The binder covers a surface of a Vibrio OmpA family protein that is built mostly from strands, with loops and helices contributing the rest. It mixes aliphatic and aromatic side chains with several charged ones. Every structure and binding effect here is computed rather than measured.

Target sequence: FCEPPKPDRKIYMAMTPHFDFDKSELKPEDLAKLDSFTDKLQGLQGSILVAGHTDQIGSLSYNEKLAQRRASEVVKYLKTKIDPSQFLWEVKSFGELQPVIKERSKEANALNRRAFLVFKEGAHTHVTD

Starting design, a helical minibinder of 73 residues: SLMRMLQDMSKETLIELYILSRAVMLKKGYSEDQVQEVLGNLNEEVFQELPKDIQREIMKIFEKLYERELAAQ

A model of the two together, with the target as the first chain:
């Protein structure tokens, strides 16, 4: 008996770099982790989702732009390490609207100042883009 | 399966899934680096290497969020 292959064997990878207050610069420790992330992407195809997030300090509009800059800095770095044509890209800003912890504390703020990266191996298993 | 749920979940749900699963692992004594290594490279083999109590807690989170997402459709 042979069943058709199921997509549940596809690779999933995720990473969350963090940022200092009001900054969108990637920290050296996160750059090292991004290097490891991109090393594992070599030879793979699929989609990369990059979301930007902020803490709840500041206006919604300001934080939407800051989150967008954080996501853009991550994308910019990834494209220096991988061939962007191998992937479908989605880049989003959530501003302050998707906190990891909703309470307002220094600890929560630090955790909320982040980007979220996810790679899903996907649509390229049967079709070349 | 674990991988199918990950593929079907929305981006908002994947963010929440990562955060809640991280909290489970930190409570059990894992470091931030260990959390990133496991949850950032999650597959059936990596998941099955976790202690069984951690597997059960994380799978409860997966199932709860997945059911919630389906109910919202």

Mutations always refer to the binder. Each variant is built on the running best, which is initially the starting design.

As long as S1P/M9L is included, the binder is predicted to fall far short of the running best. Binder S1 has no steady contact, and loop residue M9 only grazes target K120. The variant cannot be placed confidently on the target, and such sparse contacts do not explain why.

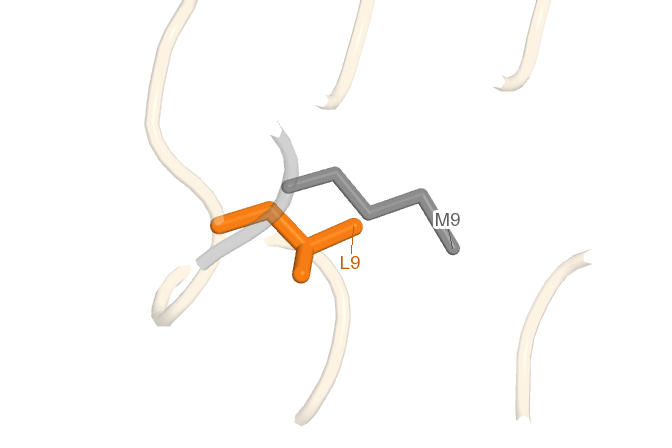
M9L, with the old side chain in gray and the new in orange; target residues, blue in these close-ups, are too distant to appear here. In every panel, a dashed line is a polar contact in that particular model; the discussion ignores those that don't recur across predictions.

Change: Q7W/I15E. Predicted effect on the binder's hold: tighter. In helix 1, W7 keeps the glutamine's packing and backbone hydrogen bond with target K120, and spreads onto target K10, I11 and Y12. In helix 2, E15 lies against target H53 and F116 as the isoleucine does, adding a hydrogen bond to H53 and a salt bridge to target R114. Glutamate seems suited to this partly polar patch, though either mutation could drive the gain. Both carry forward.

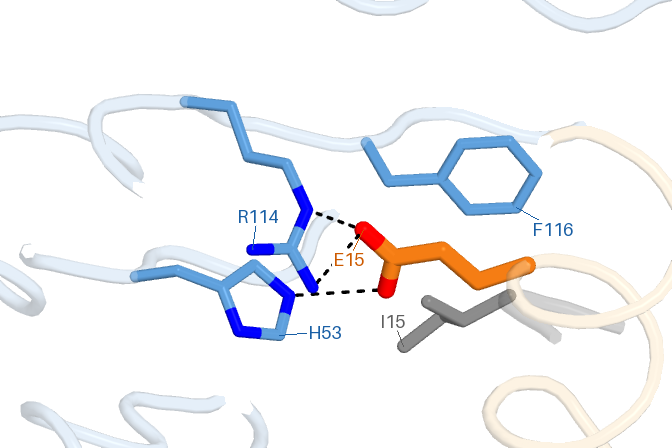
I15E beside target H53, R114 and F116.

W7Q/E15V on the target: a large predicted impairment. No reliable binding position emerges. Glutamine removes the broad ring lying against target K10, I11 and Y12, while valine cannot make the polar bonds to target H53 and R114. Either loss may matter.

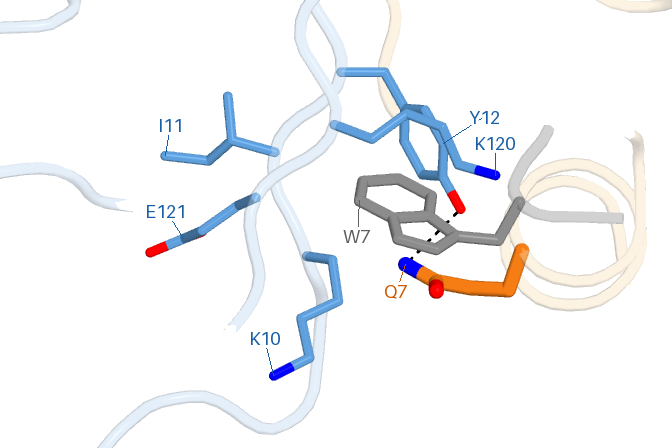
W7Q beside target K10, I11, Y12, K120 and E121.

For the L6Q/N41M variant, we'd expect binding to be far weaker than the running best's. Binder L6 rests on target Y12, and binder N41 hydrogen-bonds to target K40. The variant's placement is uncertain, plausibly because a nonpolar contact becomes polar while a polar side chain loses its amide.

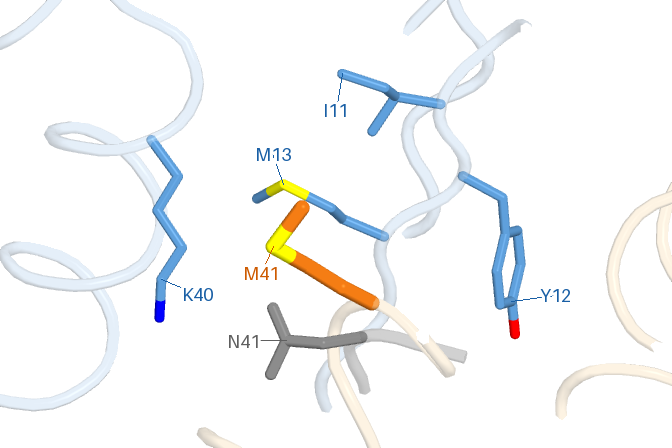
N41M beside target I11, Y12, M13 and K40.

Modelled binding after M3R/M9Y is much weaker. In the running best, M3 brushes target K10 and Y12, and M9 bonds through its backbone to target K120. Arginine near K10 could be repelled, and tyrosine could crowd the binder's loop, but there is no trustworthy structure in which to check either idea.

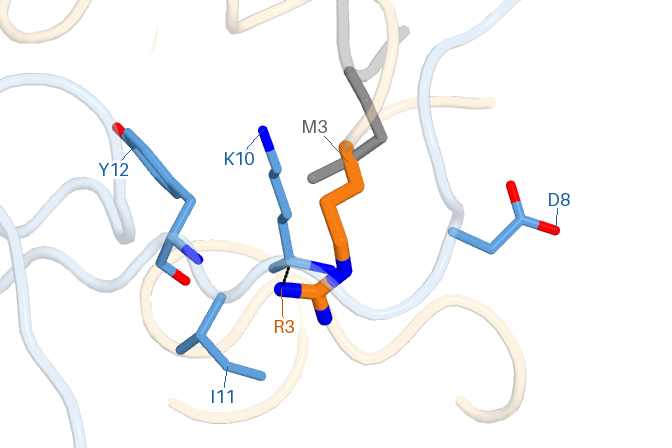
M3R beside target D8, K10, I11 and Y12.

With I19L/R22G/G40D included, the binder is expected to underperform the running best by a wide margin. Beforehand, I19 sits on target V100, R22 skims target L111, and G40 shares a backbone hydrogen bond with target A14. The variant finds no clear position. Aspartate may obstruct that backbone approach, and the new glycine may loosen helix 2.

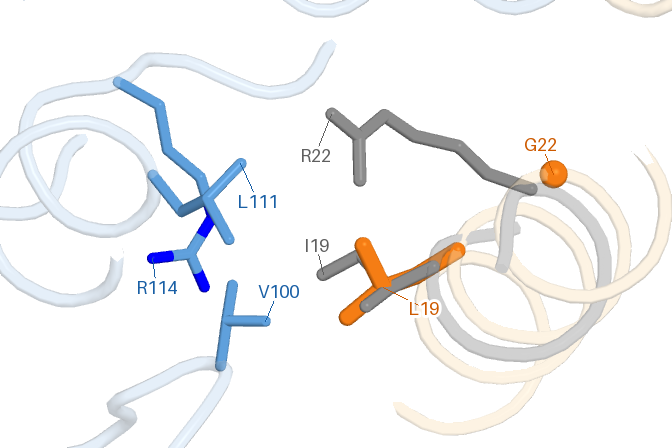
I19L and R22G, laid onto the earlier design's pose, beside target V100, L111 and R114.

Change: K11L/E12T. Computed effect on the binder's hold: much tighter. Binder K11 lies against target L49, E90 and K92, forming a salt bridge with E90. Leucine instead settles onto target L49, V50, A51 and F116, a nonpolar strand patch that probably suits it better. Binder T12 retains little of the glutamate's contact with target F94, and the salt bridge from binder D33 to target K33 disappears. The new hydrophobic packing is the likeliest cause, although it is not isolated. Both mutations carry forward.

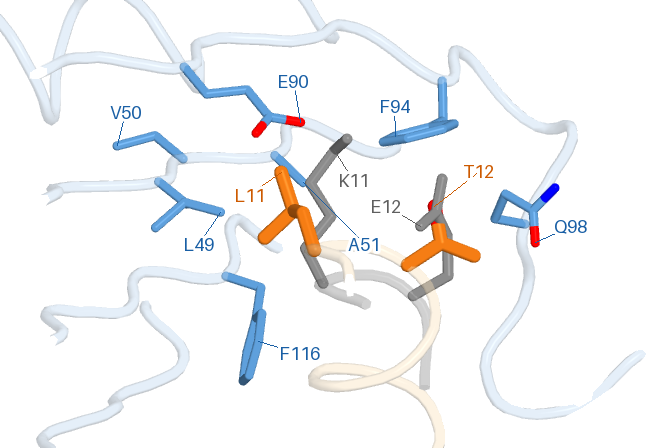
K11L/E12T beside target L49, V50, A51, E90, F94 and F116.

W7Q/L11K/L42M on the target: probable severe impairment, as modelled. The variant has no dependable placement. It removes the tryptophan ring, returns a charge to the position facing target L49 and F116, and alters the loop leucine resting on target Y12. Lost nonpolar packing is a reasonable inference, with each mutation's share unknown.

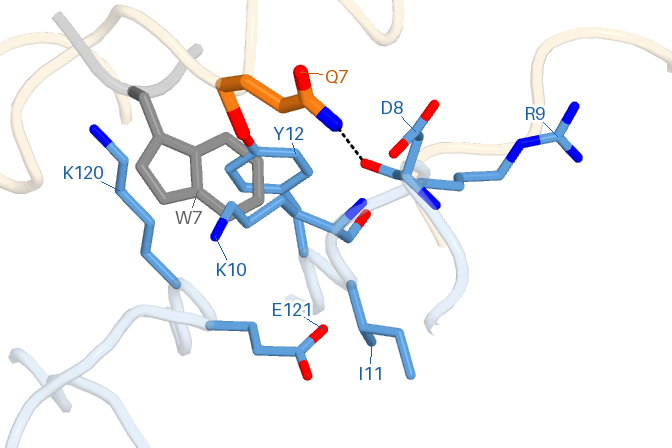
W7Q beside target D8 through Y12, K120 and E121.

For Q36M/L39P, we'd expect much weaker binding than the running best's. Binder M36 keeps contact with target M15 and reaches target F37, but loses the glutamine's hydrogen bond to the backbone of target A14. Binder position 39 makes little contact either way, though proline may distort helix 3. Some packing appears elsewhere, while binder L6 and W7 lose their backbone bonds to target K120.

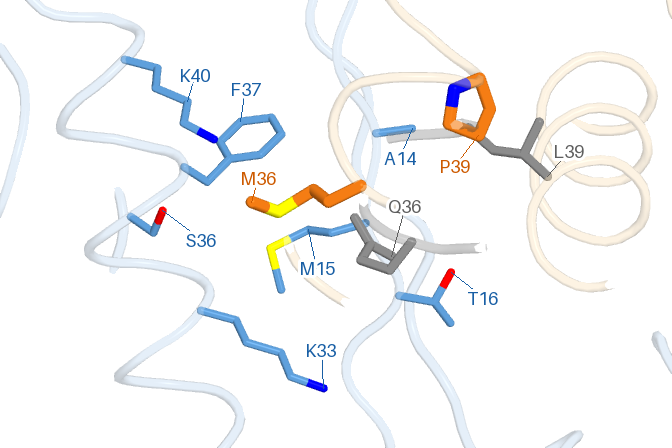
Q36M/L39P beside target A14, M15 and F37.

Predicted binding after G40M/N41Y is far weaker. Binder Y41 preserves the hydrogen bond to target K40 and adds packing there and on target Y12. Binder M40, however, only skims the strand and loses the backbone bond to target A14, while binder W7 slips off target K10 and Y12. Glycine's lack of a side chain may be what lets the two backbones meet in their original alignment.

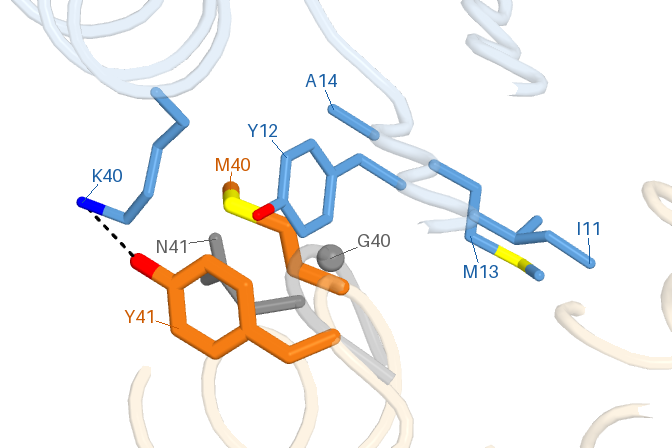
G40M/N41Y beside target I11 through A14 and K40.

As long as L14Y/E15Q is included, the binder is predicted to trail the running best badly. Binder L14 nestles against target Y12, V118 and K120, where tyrosine may be too bulky. Glutamine could still hydrogen-bond to target H53 but cannot form the salt bridge to target R114. With the variant's position unresolved, both explanations are tentative.

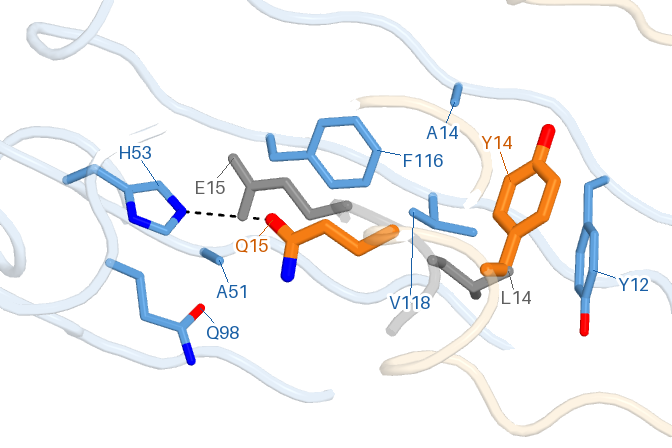
L14Y/E15Q beside target Y12, H53, F116 and V118.

Change: Q36R/L39S. Expected effect on the binder's hold: much looser. Arginine gives up the glutamine's bond to target A14 and its packing on target M15, and brings a positive charge close to target K33. Serine, like the leucine it replaces, hardly meets the target. The lost bond and the repulsion are plausible causes, though serine may also weaken helix 3.

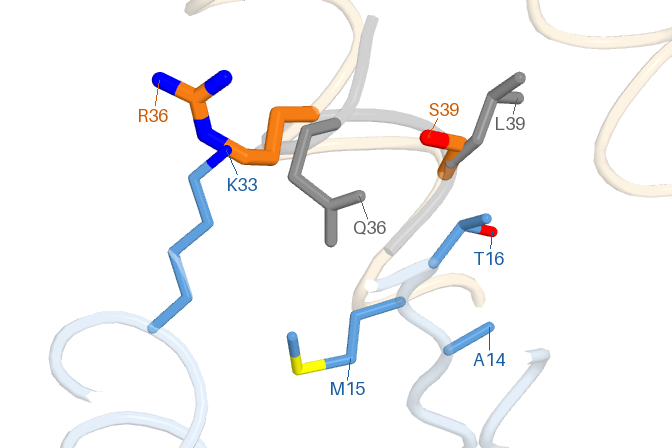
Q36R/L39S beside target A14, M15, T16 and K33.

I19L/G40W on the target: a major computed impairment. Binder L19 still rests on target V100. Binder W40 lies against target Y12, S36, F37 and K40, and its backbone bond moves from target A14 to M13. The binder shifts, and helix 1 loses contacts with target K10, K120 and E121. Making room for the ring may cost more than its packing returns.

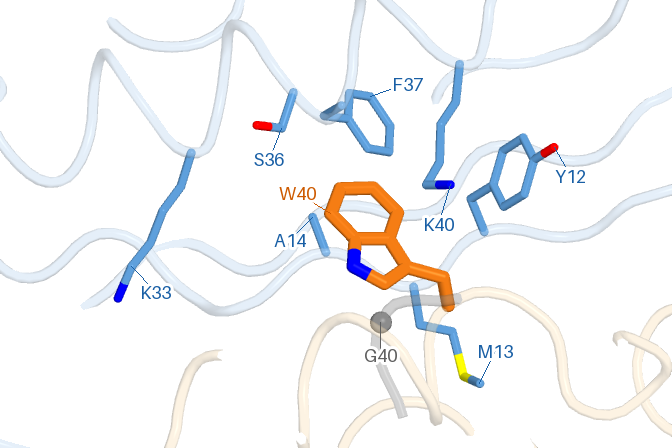
G40W beside target Y12, M13, A14, S36, F37 and K40.

For the M3F/W7Q variant, we'd expect binding to be weaker than the running best's. Binder F3 trades the methionine's contact with target D8 for target K10, I11 and Y12. Binder Q7 keeps the hydrogen bonds to target K120 and E121 but none of the tryptophan's packing. Binder L6 also loses its bond to target K120, and binder L14 leaves target V118. The new ring apparently does not make up for these losses.

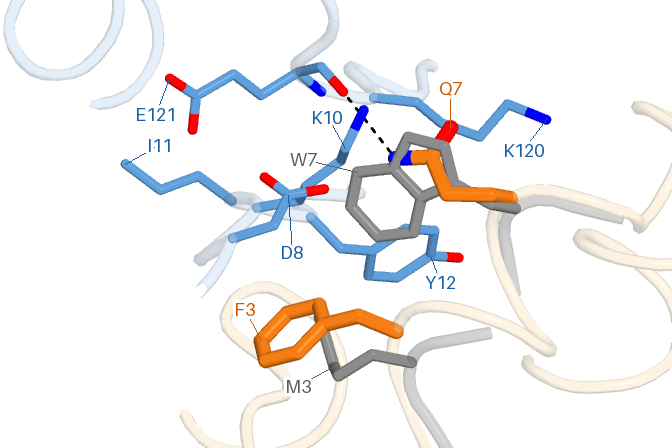
M3F/W7Q beside target D8, K10, I11, Y12, K120 and E121.

Computed binding after L14F/G40V is much weaker. Binder F14 keeps target Y12 and V118 and exchanges target K120 for F116. Binder V40 touches target M13 and A14 but lacks the backbone bond, and helix 1 sheds contacts. Once more a side chain replacing the glycine accompanies a large drop, although phenylalanine may contribute.

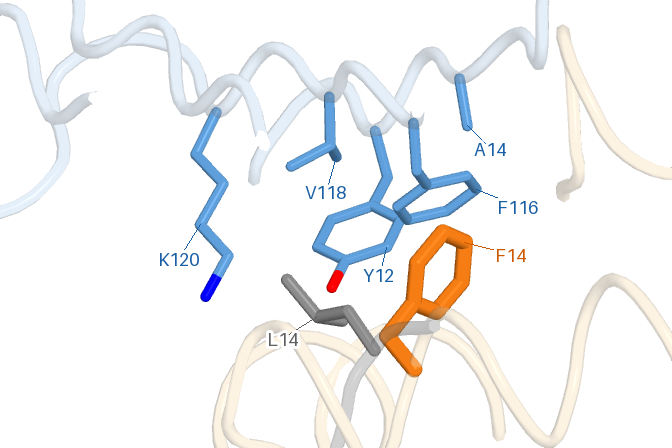
L14F beside target Y12, A14, F116, V118 and K120.

With D8S/T12G included, the binder is predicted to track the running best closely. Binder position 8 has no steady contact in either form. Binder G12 swaps a faint touch on target F94 for a backbone hydrogen bond to target Q98, suggesting that neither original side chain contributes much. The running best stays unchanged.

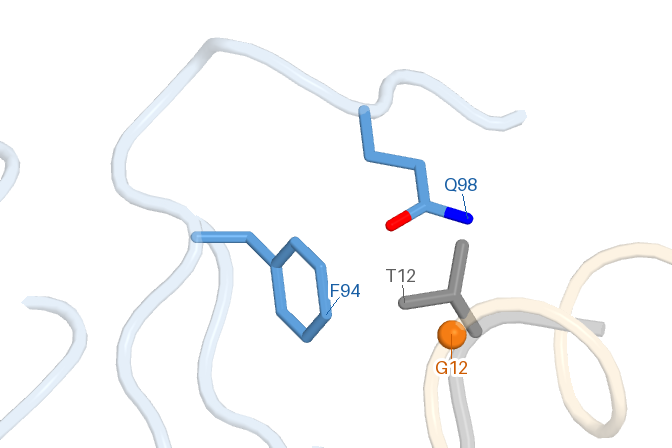
T12G beside target F94 and Q98.

Change: W7E/L20K/F62V. Predicted effect on the binder's hold: tighter. Binder E7 keeps the backbone bond to target K120 and gives up the ring's contacts to lie against target R9, whose charge complements its own. The binder shifts: its L11 gains target K92 and V118 and its M3 gains target I11, while its L6 and L14 leave target Y12 and L6 loses its bond to target K120. Binder positions 20 and 62 make no steady contact before or after, but could act through the fold, so the glutamate cannot take sole credit. All three mutations are kept.

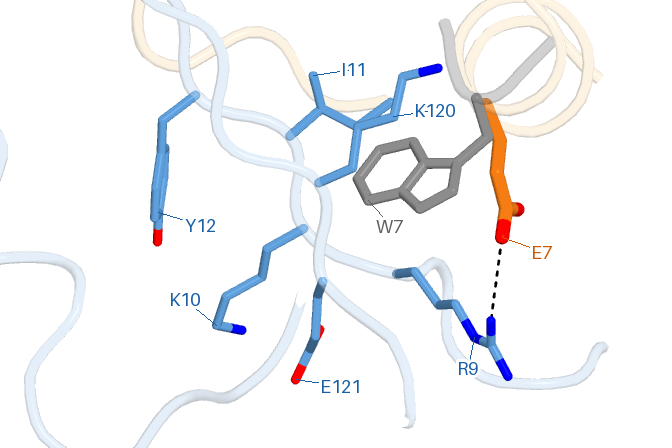
W7E beside target R9 through Y12, K120 and E121.

The overall best is this last variant. It carries Q7E/K11L/E12T/I15E/L20K/F62V relative to the start, is predicted to bind far better, and has a confidently modelled interface.

Final sequence: SLMRMLEDMSLTTLEELYIKSRAVMLKKGYSEDQVQEVLGNLNEEVFQELPKDIQREIMKIVEKLYERELAAQ

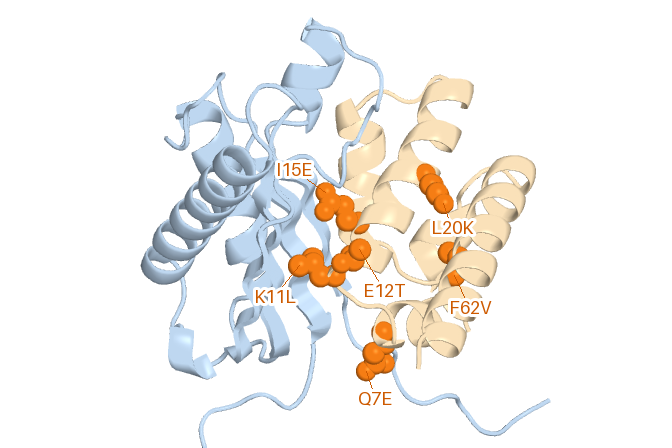
The whole final complex, with the target in pale blue, the binder in pale orange and side chains that differ from the start as orange spheres.

The predictions favor a binder whose helix 2 matches the mixed chemistry of the target's strands, although every variant combines mutations and single-position preferences are inferred. Binder L11 covers the nonpolar patch at target L49, A51, F116 and V118, while binder E15 offers a carboxylate to target H53 and R114. Binder L14, Y18 and I19 extend the hydrophobic packing across target M13, M15, V100, F116 and V118.

On helix 3, they favor Q36 and G40 for hydrogen bonds to the target backbone around M13 to M15, with N41 bonding to target K40. On helix 1, position 7 bonds through its backbone to target K120, and its side chain can be either a tryptophan spread over target K10 to Y12 or a glutamate beside target R9. They disfavor variants that put any of the tested side chains at binder position 40, proline in helix 3, positive charge at binder positions 11 or 36, or a neutral residue in place of E15. Extra packing tends not to pay when it displaces the hydrogen bonds to the target backbone.